Client: My target is a DUF2218 domain-containing protein from an unclassified Marinobacter, possibly just one domain: MKKESPPVKTLQTIVAIEQPSLLLNRLCKHFRHKVPAEWDEHQGRVEFKPGLCLLTAEGNRLHILLEAETDSALESLKMILDIHIQRMARKEELELTWESAPT

My starting design is a 72-residue minibinder: NRYFRLFKYYKKMYKLYLAAGRYDEATEYFFKALAAFFAAEAASAEEDGELTEEEITDSLDDLLFHYLNYFN

Predicted structure:
């Protein structure tokens, strides 16, 4: 419990997609059924139990930032986002590259 | 469609092993369930009247959120 990580860790990715606001809406609308979520056509906030997901749609890019206290939580959130993004983006075989921000 | 039945079975086994404290087996079945889900999704794209994208995603979310809540 205490020997691993700093309190806050992040992962982020950018999804190149023609209509990022549509993807943002589909993701947030879906997750709202499971967890608290608030969004508009440019920004979204999804409060998963072990962490936070922030989305920003701009141009043809959807930026996704994940915040959690542990690497395990981040990995689980990343997995959830990867799966849903690929399914909701459909015919686009997206390979997301996630990057940590702090060290 | 038979992959969706496999997904349901693996999800059930995942939950049973997790409840029994058998975490290695639970993790194994979690990833087996994911693999079966992706196979089921590819197969069900041909059968338009059986499951919707929302129904499939809800079934997946049960697995994913269970994992998220119990392994973190």
């Amino acid at each position: 419990m205490k020997k691993e990580s700093p309190p806050v860790k992040t992962l982020q990715t950018i999804v190149a997609i023609e209509q990022p606001s549509l993807l943002l809406n589909r993701l947030c609308k879906h997750f709202r059924h499971k967890v608290p979520a608030e969004w508009d056509e440019h920004q979204g906030r999804v409060e998963f139990k072990p962490g936070l997901c922030l989305l920003t749609a701009e141009g043809n890019r959807l930026h996704i930032l994940l915040e959690a206290e542990t690497d395990s939580a981040l990995e689980s959130l990343k997995m959830i986002l990867d799966i849903h993004i690929q399914r909701m983006a459909r015919k686009e075989e997206l390979e997301l590259t996630w990057e940590s921000a702090p060290t | 469609n038979r992959y969706f039945r496999l997904f349901k079975y693996y999800k059930k086994m995942y939950k049973l092993y997790l409840a029994a404290g058998r975490y290695d087996e639970a993790t194994e079945y979690f990833f087996k369930a994911l693999a079966a889900f992706f196979a089921a999704e590819a197969a069900s794209a041909e059968e338009d009247g059986e499951l919707t994208e929302e129904e499939i995603t809800d079934s997946l979310d049960d697995l994913l959120f269970h994992y998220l809540n119990y392994f973190n």

What does the site look like?

Consultant: It is mostly helical. The target offers hydrophobic Phe31, Phe48, Met79, Ile80 and Ile83, alongside His30, His84 and the positively charged Lys34, Arg87 and Arg90. The binder meets them with helices 2 and 3. All structures and binding outcomes here are computed predictions, not measurements.

Client: Is Ala39Glu + Asp58Glu + Phe71Met an improvement over the starting binder? Ala39 and Asp58 have no steady contacts, and Phe71, in the tail, grazes target Ser72.

Consultant: Yes, a predicted improvement, and it becomes the current lead. Glu58 on helix 3 forms a salt bridge with target Lys34, while Glu39 and Met71 make no lasting contact. Glutamate's extra reach may explain the gain, though that change isn't isolated.

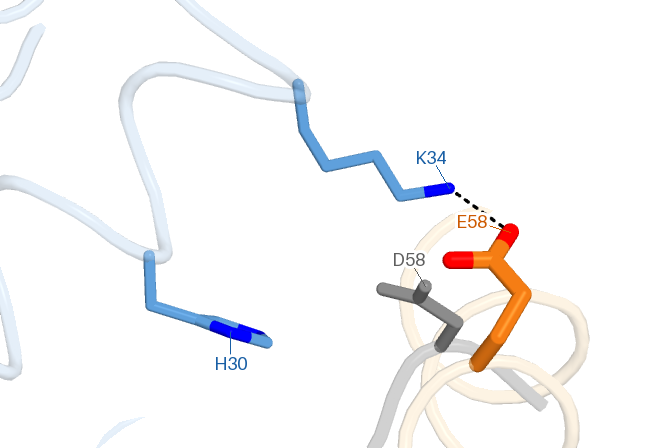
Asp58Glu near target His30 and Lys34, with the old side chain gray, the new one orange and target residues blue. Throughout, dashed lines are the polar contacts of just the one model drawn; the text counts only contacts that most of the models share.

Client: Does Phe30Tyr + Leu34Phe + Phe65Leu + Tyr67Met reduce affinity? Phe30 and Tyr67 rest on target Met79, Leu34 on Ile83, and Phe65 against target Phe31, Lys34 and Phe48.

Consultant: Yes, predicted affinity falls sharply, and no reliable bound arrangement emerges. Reshaping so many hydrophobic contacts together probably spoils the fit.

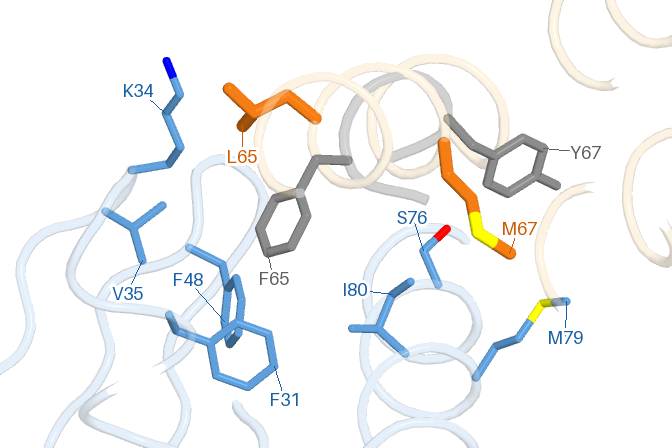
Phe65Leu + Tyr67Met with target Phe31, Lys34, Phe48 and Met79.

Client: Say whether Phe30Met + Phe37Gln + Phe65Trp + Leu68Val raises binding. In order, the old residues touch the target's Met79, Arg87, Phe31/Phe48 pair, and a patch comprising Phe48, Pro50, Ser76, Leu77 and Ile80.

Consultant: It doesn't; it greatly lowers predicted binding. The binder's placement becomes uncertain, but tryptophan may crowd the aromatic pair, and valine generally suits helices less than leucine does.

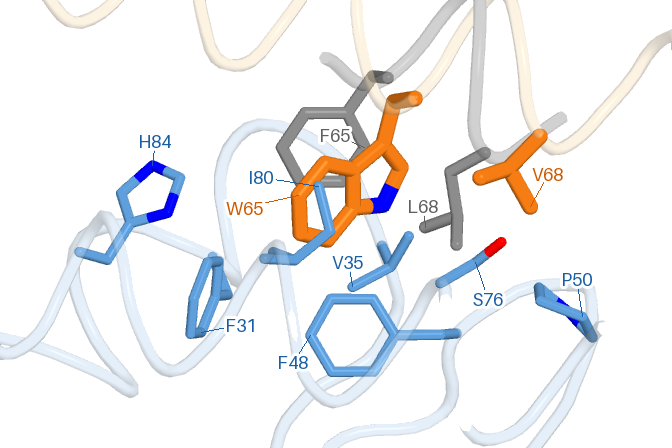
Phe65Trp + Leu68Val overlaid on the earlier pose, with target Phe31, Phe48, Pro50 and Ile80.

Client: Does Tyr23Lys + Thr57Ser + Leu68Ala improve on the current lead? Tyr23 has no steady partner, Thr57 hydrogen-bonds to target Arg87, and Leu68 covers the patch around target Pro50.

Consultant: No, it's predicted to be on par, so the lead stays. Ser57 loses the hydrogen bond, and Ala68 only skims the patch. Binder Phe31 replaces Tyr67 against target Met79, and Asn72 settles against target Ala73, which may compensate.

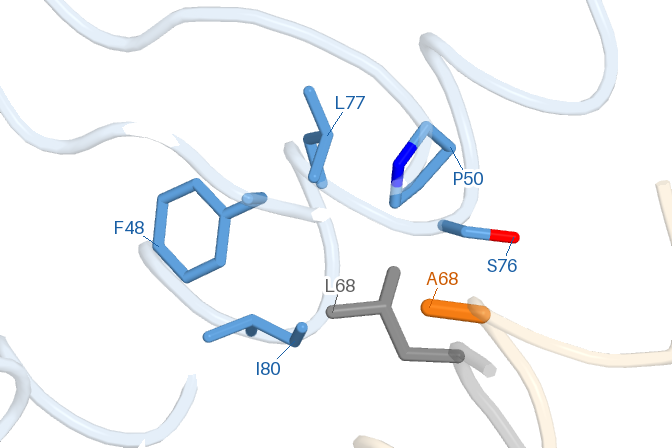
Leu68Ala with target Phe48, Pro50, Ser76, Leu77 and Ile80.

Client: Does Glu41Ala + Glu58Asp + Met71Phe reduce affinity? The glutamates pair with target Arg87 and Lys34, respectively, while Met71 has no regular contact.

Consultant: Yes, it reduces modelled affinity. Both salt bridges disappear, and binder Leu60 leaves target Arg87. Phe71 gains a backbone hydrogen bond with target Ser72, apparently too little to offset the lost charge pairs.

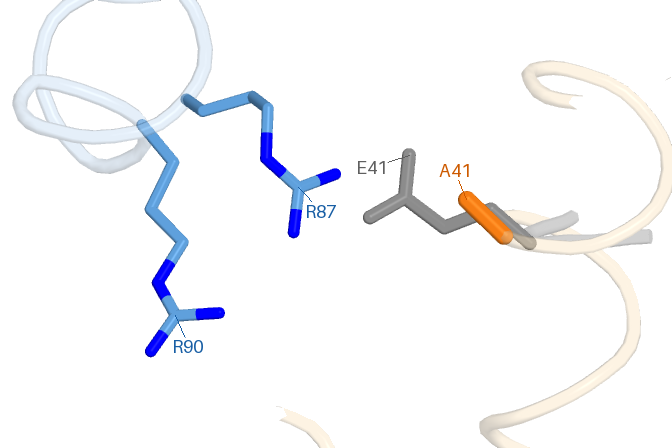
Glu41Ala with target Arg87 and Arg90.

Client: Say whether Lys11Val + Leu18Ala + Asp24Ala + Glu39Ala raises binding. These sit on helices 1 and 2, and none steadily touches the target.

Consultant: It doesn't; predicted binding is flat, and the changes aren't kept. The replacements stay out of contact too. This suggests Glu39 contributes little to the first round's gain.

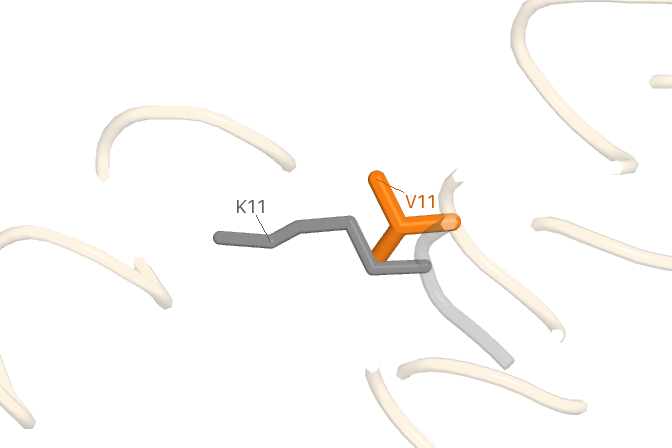
Lys11Val, with no target residue close enough to show.

Client: Is Glu58Leu + Leu64Ser + Asn72Lys an improvement? Glu58 pairs with target Lys34, and Leu64 lies against target Ile80 and Ile83. The terminal Asn72 touches target Pro50 and hydrogen-bonds to Ser72 and Ser76.

Consultant: No, it's a large predicted step backward, with no dependable complex. A salt bridge is no longer possible at 58, and small, polar serine is probably a poor cover for two isoleucines.

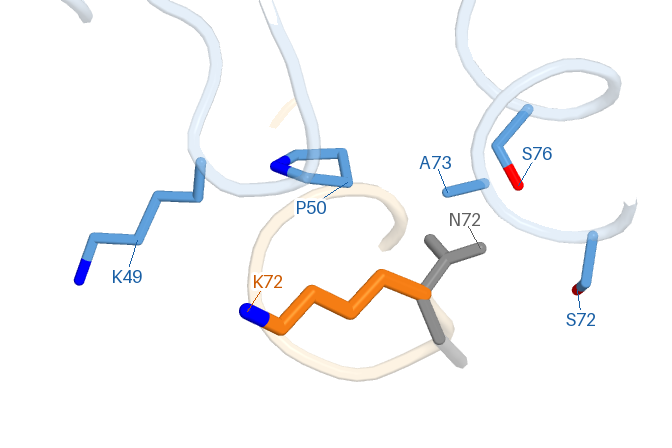
Asn72Lys with target Pro50, Ser72, Ala73 and Ser76.

Client: Does Leu34Tyr + Phe37Val + Phe65Lys reduce affinity? Leu34 meets target Ile83, Phe37 meets Arg87, and Phe65 meets the target's aromatic pair and Lys34.

Consultant: Yes, computed affinity drops steeply, and the new contacts are unresolved. Lysine at 65 would put a positive charge beside target Lys34 while removing aromatic packing, though the helix 2 changes could also hurt.

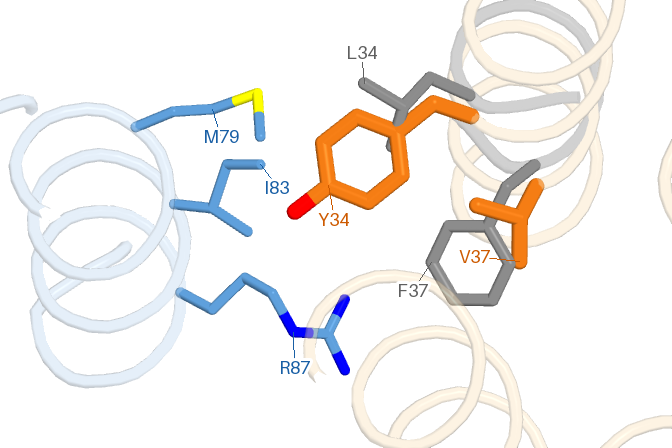
Leu34Tyr + Phe37Val overlaid on the earlier pose, with target Met79, Ile83 and Arg87.

Client: Say whether Glu41Asp + Ile56Phe + Thr57Ser + Tyr70His raises binding. Target Arg87 takes a salt bridge from Glu41, a light touch from Ile56 and a hydrogen bond from Thr57. Tyr70 has no stable contact.

Consultant: It does in the prediction, and all these changes enter the current lead. Asp41 bridges to both target Arg87 and Arg90. Phe56 and Ser57 only brush the target, His70 stays free, and Leu60 comes off Arg87. The shorter acid may sit better between the arginines, but it can't take sole credit.

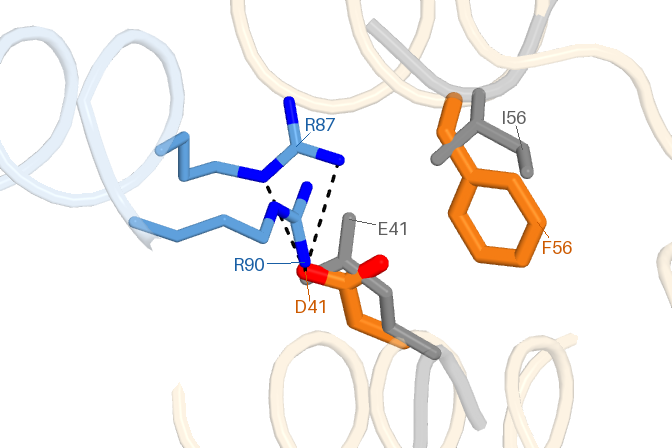
Glu41Asp + Ile56Phe with target Arg87 and Arg90.

Client: Is Asp41Asn + Ser57Asn + Leu64Val + Phe65Leu an improvement over that lead? Asp41 holds the target arginines, Ser57 grazes target His30 and Arg87, and Leu64 and Phe65 cover the target's isoleucines and aromatic pair.

Consultant: No, it's predicted to be far worse, and the binder finds no convincing position. Neutralizing the acid while shrinking two hydrophobic side chains plausibly weakens both charge pairing and packing.

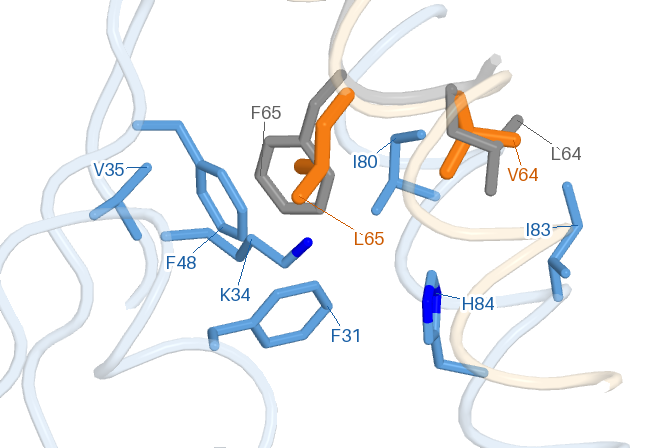
Leu64Val + Phe65Leu with target Phe31, Phe48, Ile80 and Ile83.

Client: Does Phe7Tyr + Tyr23Lys + Leu68Ala reduce affinity? Only Leu68 has steady contacts, on the patch around target Pro50.

Consultant: Yes, it reduces predicted affinity. Ala68 hardly reaches the patch, and binder Phe31 again replaces Tyr67 at target Met79. Lost packing may matter, but Tyr23Lys and Leu68Ala also appear in the neutral fourth round, so these contacts don't explain the difference.

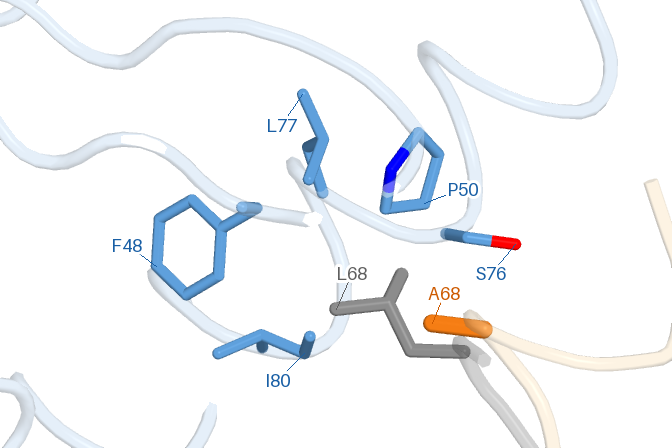
Leu68Ala beside target Phe48, Pro50, Ser76, Leu77 and Ile80.

Client: Say whether Leu60Ile + Asp61Pro + Leu68Phe raises binding. All sit on helix 3, where Leu60 leans on target Ile83, Asp61 hydrogen-bonds to target His30 and His84, and Leu68 covers the Pro50 patch.

Consultant: It doesn't; predicted binding is much lower, with no trustworthy placement. Proline can't make aspartate's hydrogen bonds and probably distorts the helix, while phenylalanine may be too bulky for the patch.

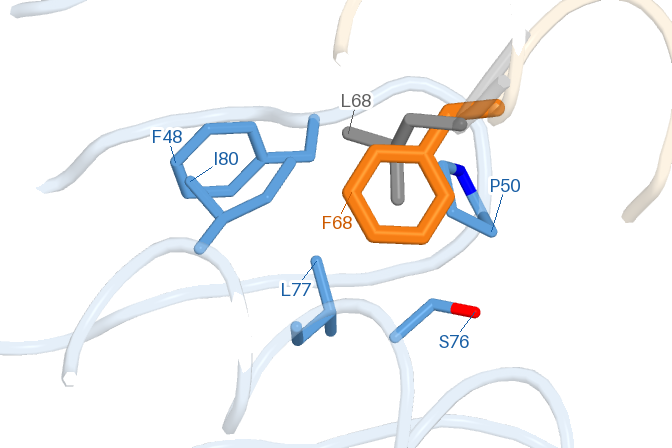
Leu68Phe overlaid on the earlier pose, with target Phe48, Pro50, Ser76, Leu77 and Ile80.

Client: Is Leu16Arg + Asp41Glu + Leu68Ala an improvement? Leu16 on helix 1 has no steady partner, Asp41 pairs with both target arginines, and Leu68 covers the same patch.

Consultant: No, modelled binding is on par, and the current lead stands. Arg16 stays free, Glu41 bridges only to target Arg87, and Ala68 makes glancing contact. Binder Phe37 and Glu53 let go of Arg87, while binder Phe31, Leu60 and Asp61 gain packing against target Met79, Arg87 and Lys34, respectively. These trades may balance, and neither Asp41 nor Leu68 looks indispensable.

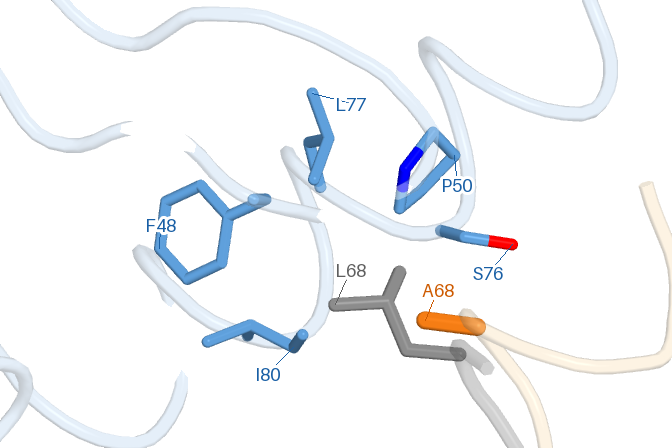
Leu68Ala facing target Phe48, Pro50, Ser76, Leu77 and Ile80.

Client: Does Phe31Met + Leu64Tyr + Tyr67Thr reduce affinity? Binder Phe31 brushes target Met79, Tyr67 rests on that methionine, and Leu64 sits against target Ile80 and Ile83.

Consultant: Yes, predicted affinity is greatly reduced, and the bound geometry is unclear. Tyrosine may not fit leucine's space against the isoleucines, and both rings changed near target Met79 give way to side chains that could cover it less well.

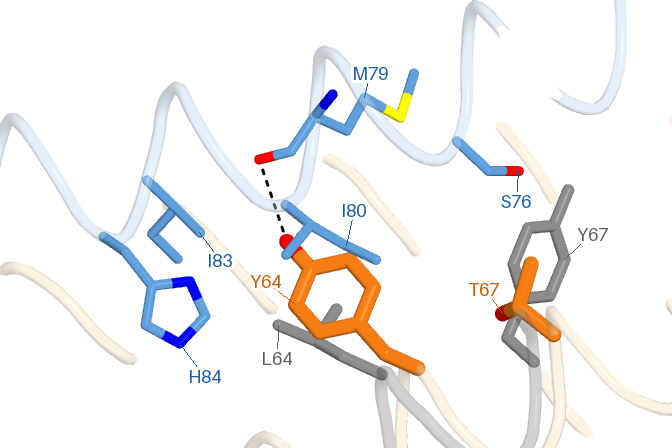
Leu64Tyr + Tyr67Thr with target Met79, Ile80, Ile83 and His84.

Client: Say whether Phe37Lys + Phe38Tyr + Leu64Glu + Asn69Glu raises binding. Phe37 lies on target Arg87, Phe38 on Ile83, and Leu64 on both isoleucines. Asn69 touches target Lys49 and shares a backbone hydrogen bond with it.

Consultant: It doesn't; computed binding falls a long way, and the binder shifts. Glu64 leaves the isoleucines to hydrogen-bond with target His30 and His84, and Tyr38 also bonds to His84. Lys37 has no steady partner, and Glu69 keeps only the packing on Lys49. Binder Asp41 loses both salt bridges, though binder Glu50 picks up target Arg90. A charge at 64 probably suits the hydrophobic surface poorly, and the new polar contacts apparently don't repay the loss.

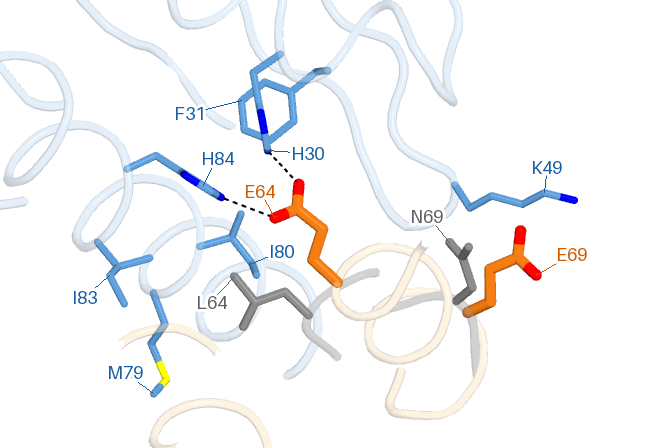
Leu64Glu + Asn69Glu with target His30, Lys49, Ile80, Ile83 and His84.

Client: Is Glu53Asp + Ser57Thr + Phe65Glu + Tyr67Phe an improvement? Glu53 bridges to both target arginines, Ser57 skims target His30 and Arg87, Phe65 meets the aromatic pair and Lys34, and Tyr67 meets target Met79.

Consultant: No, it's a major predicted step backward, without a credible bound structure. The other changes are conservative, so Phe65Glu is the likeliest cause: even with target Lys34 nearby, an acid is a poor partner for two phenylalanines.

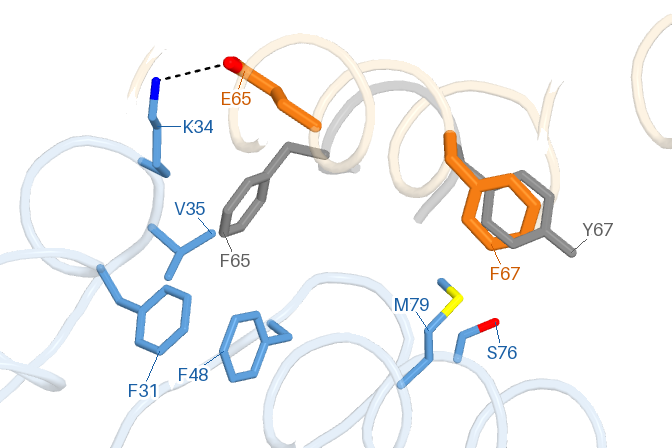
Phe65Glu + Tyr67Phe with target Phe31, Lys34, Phe48 and Met79.

Client: Does Asp61Tyr + Leu64Ala + Leu68Ala + Asn69Ser reduce affinity? In order, the old residues engage the target's two histidines, its isoleucines, the Pro50 patch and Lys49.

Consultant: Yes, modelled affinity drops heavily, and the binder can't be placed with confidence. Trimming both leucines while replacing the histidines' acidic partner probably removes too much of helix 3's contact surface.

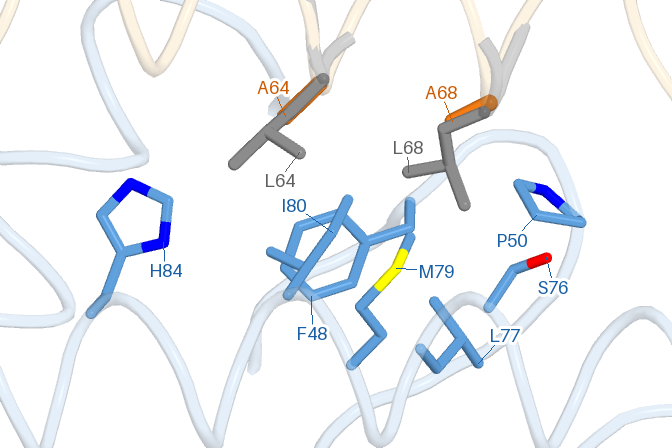
Leu64Ala + Leu68Ala overlaid on the earlier pose, with target Phe48, Pro50, Leu77 and Ile80.

Client: Which design comes out best overall?

Consultant: The ninth round's design, predicted to bind far better than the start, with a confidently modelled interface. It carries Ala39Glu + Glu41Asp + Ile56Phe + Thr57Ser + Asp58Glu + Tyr70His + Phe71Met.

Its sequence is: NRYFRLFKYYKKMYKLYLAAGRYDEATEYFFKALAAFFEADAASAEEDGELTEEEFSESLDDLLFHYLNHMN

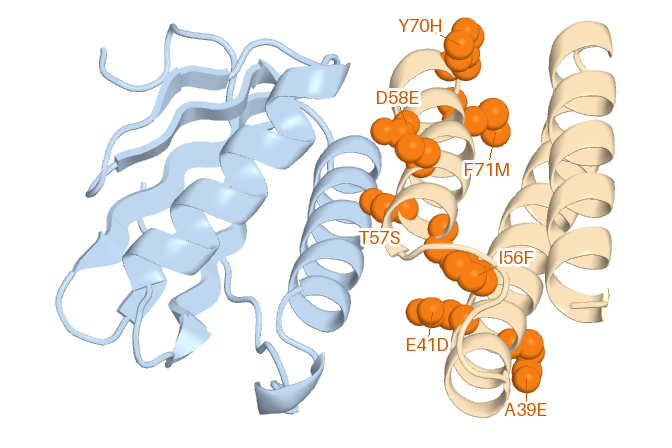
The whole final complex, with the target pale blue, the binder pale orange and side chains that differ from the start as orange spheres.

Client: So what does this target want from a binder?

Consultant: The predictions favor a closely fitted hydrophobic centre with acids beside it. On helix 3, that means Leu64 against target Ile80 and Ile83, and Phe65 against target Phe31 and Phe48. Every variant replacing either fares far worse, though always with other changes present. Binder Phe30 and Tyr67 cover target Met79, while Leu34, Phe38 and Leu60 surround target Ile83, and Phe37 lies along target Arg87. Leu68 covers the Pro50 patch, although alanine is sometimes tolerated there.

They also favor acids at binder positions 41 and 53 facing target Arg87 and Arg90, and Asp61 hydrogen-bonding to target His30 and His84. Glu58 may help through target Lys34, but that bridge isn't among the final design's main contacts.

The predictions argue against charged, smaller or bulkier side chains at 64 and 65, proline within helix 3, and combinations that remove the acid at 41 or 61.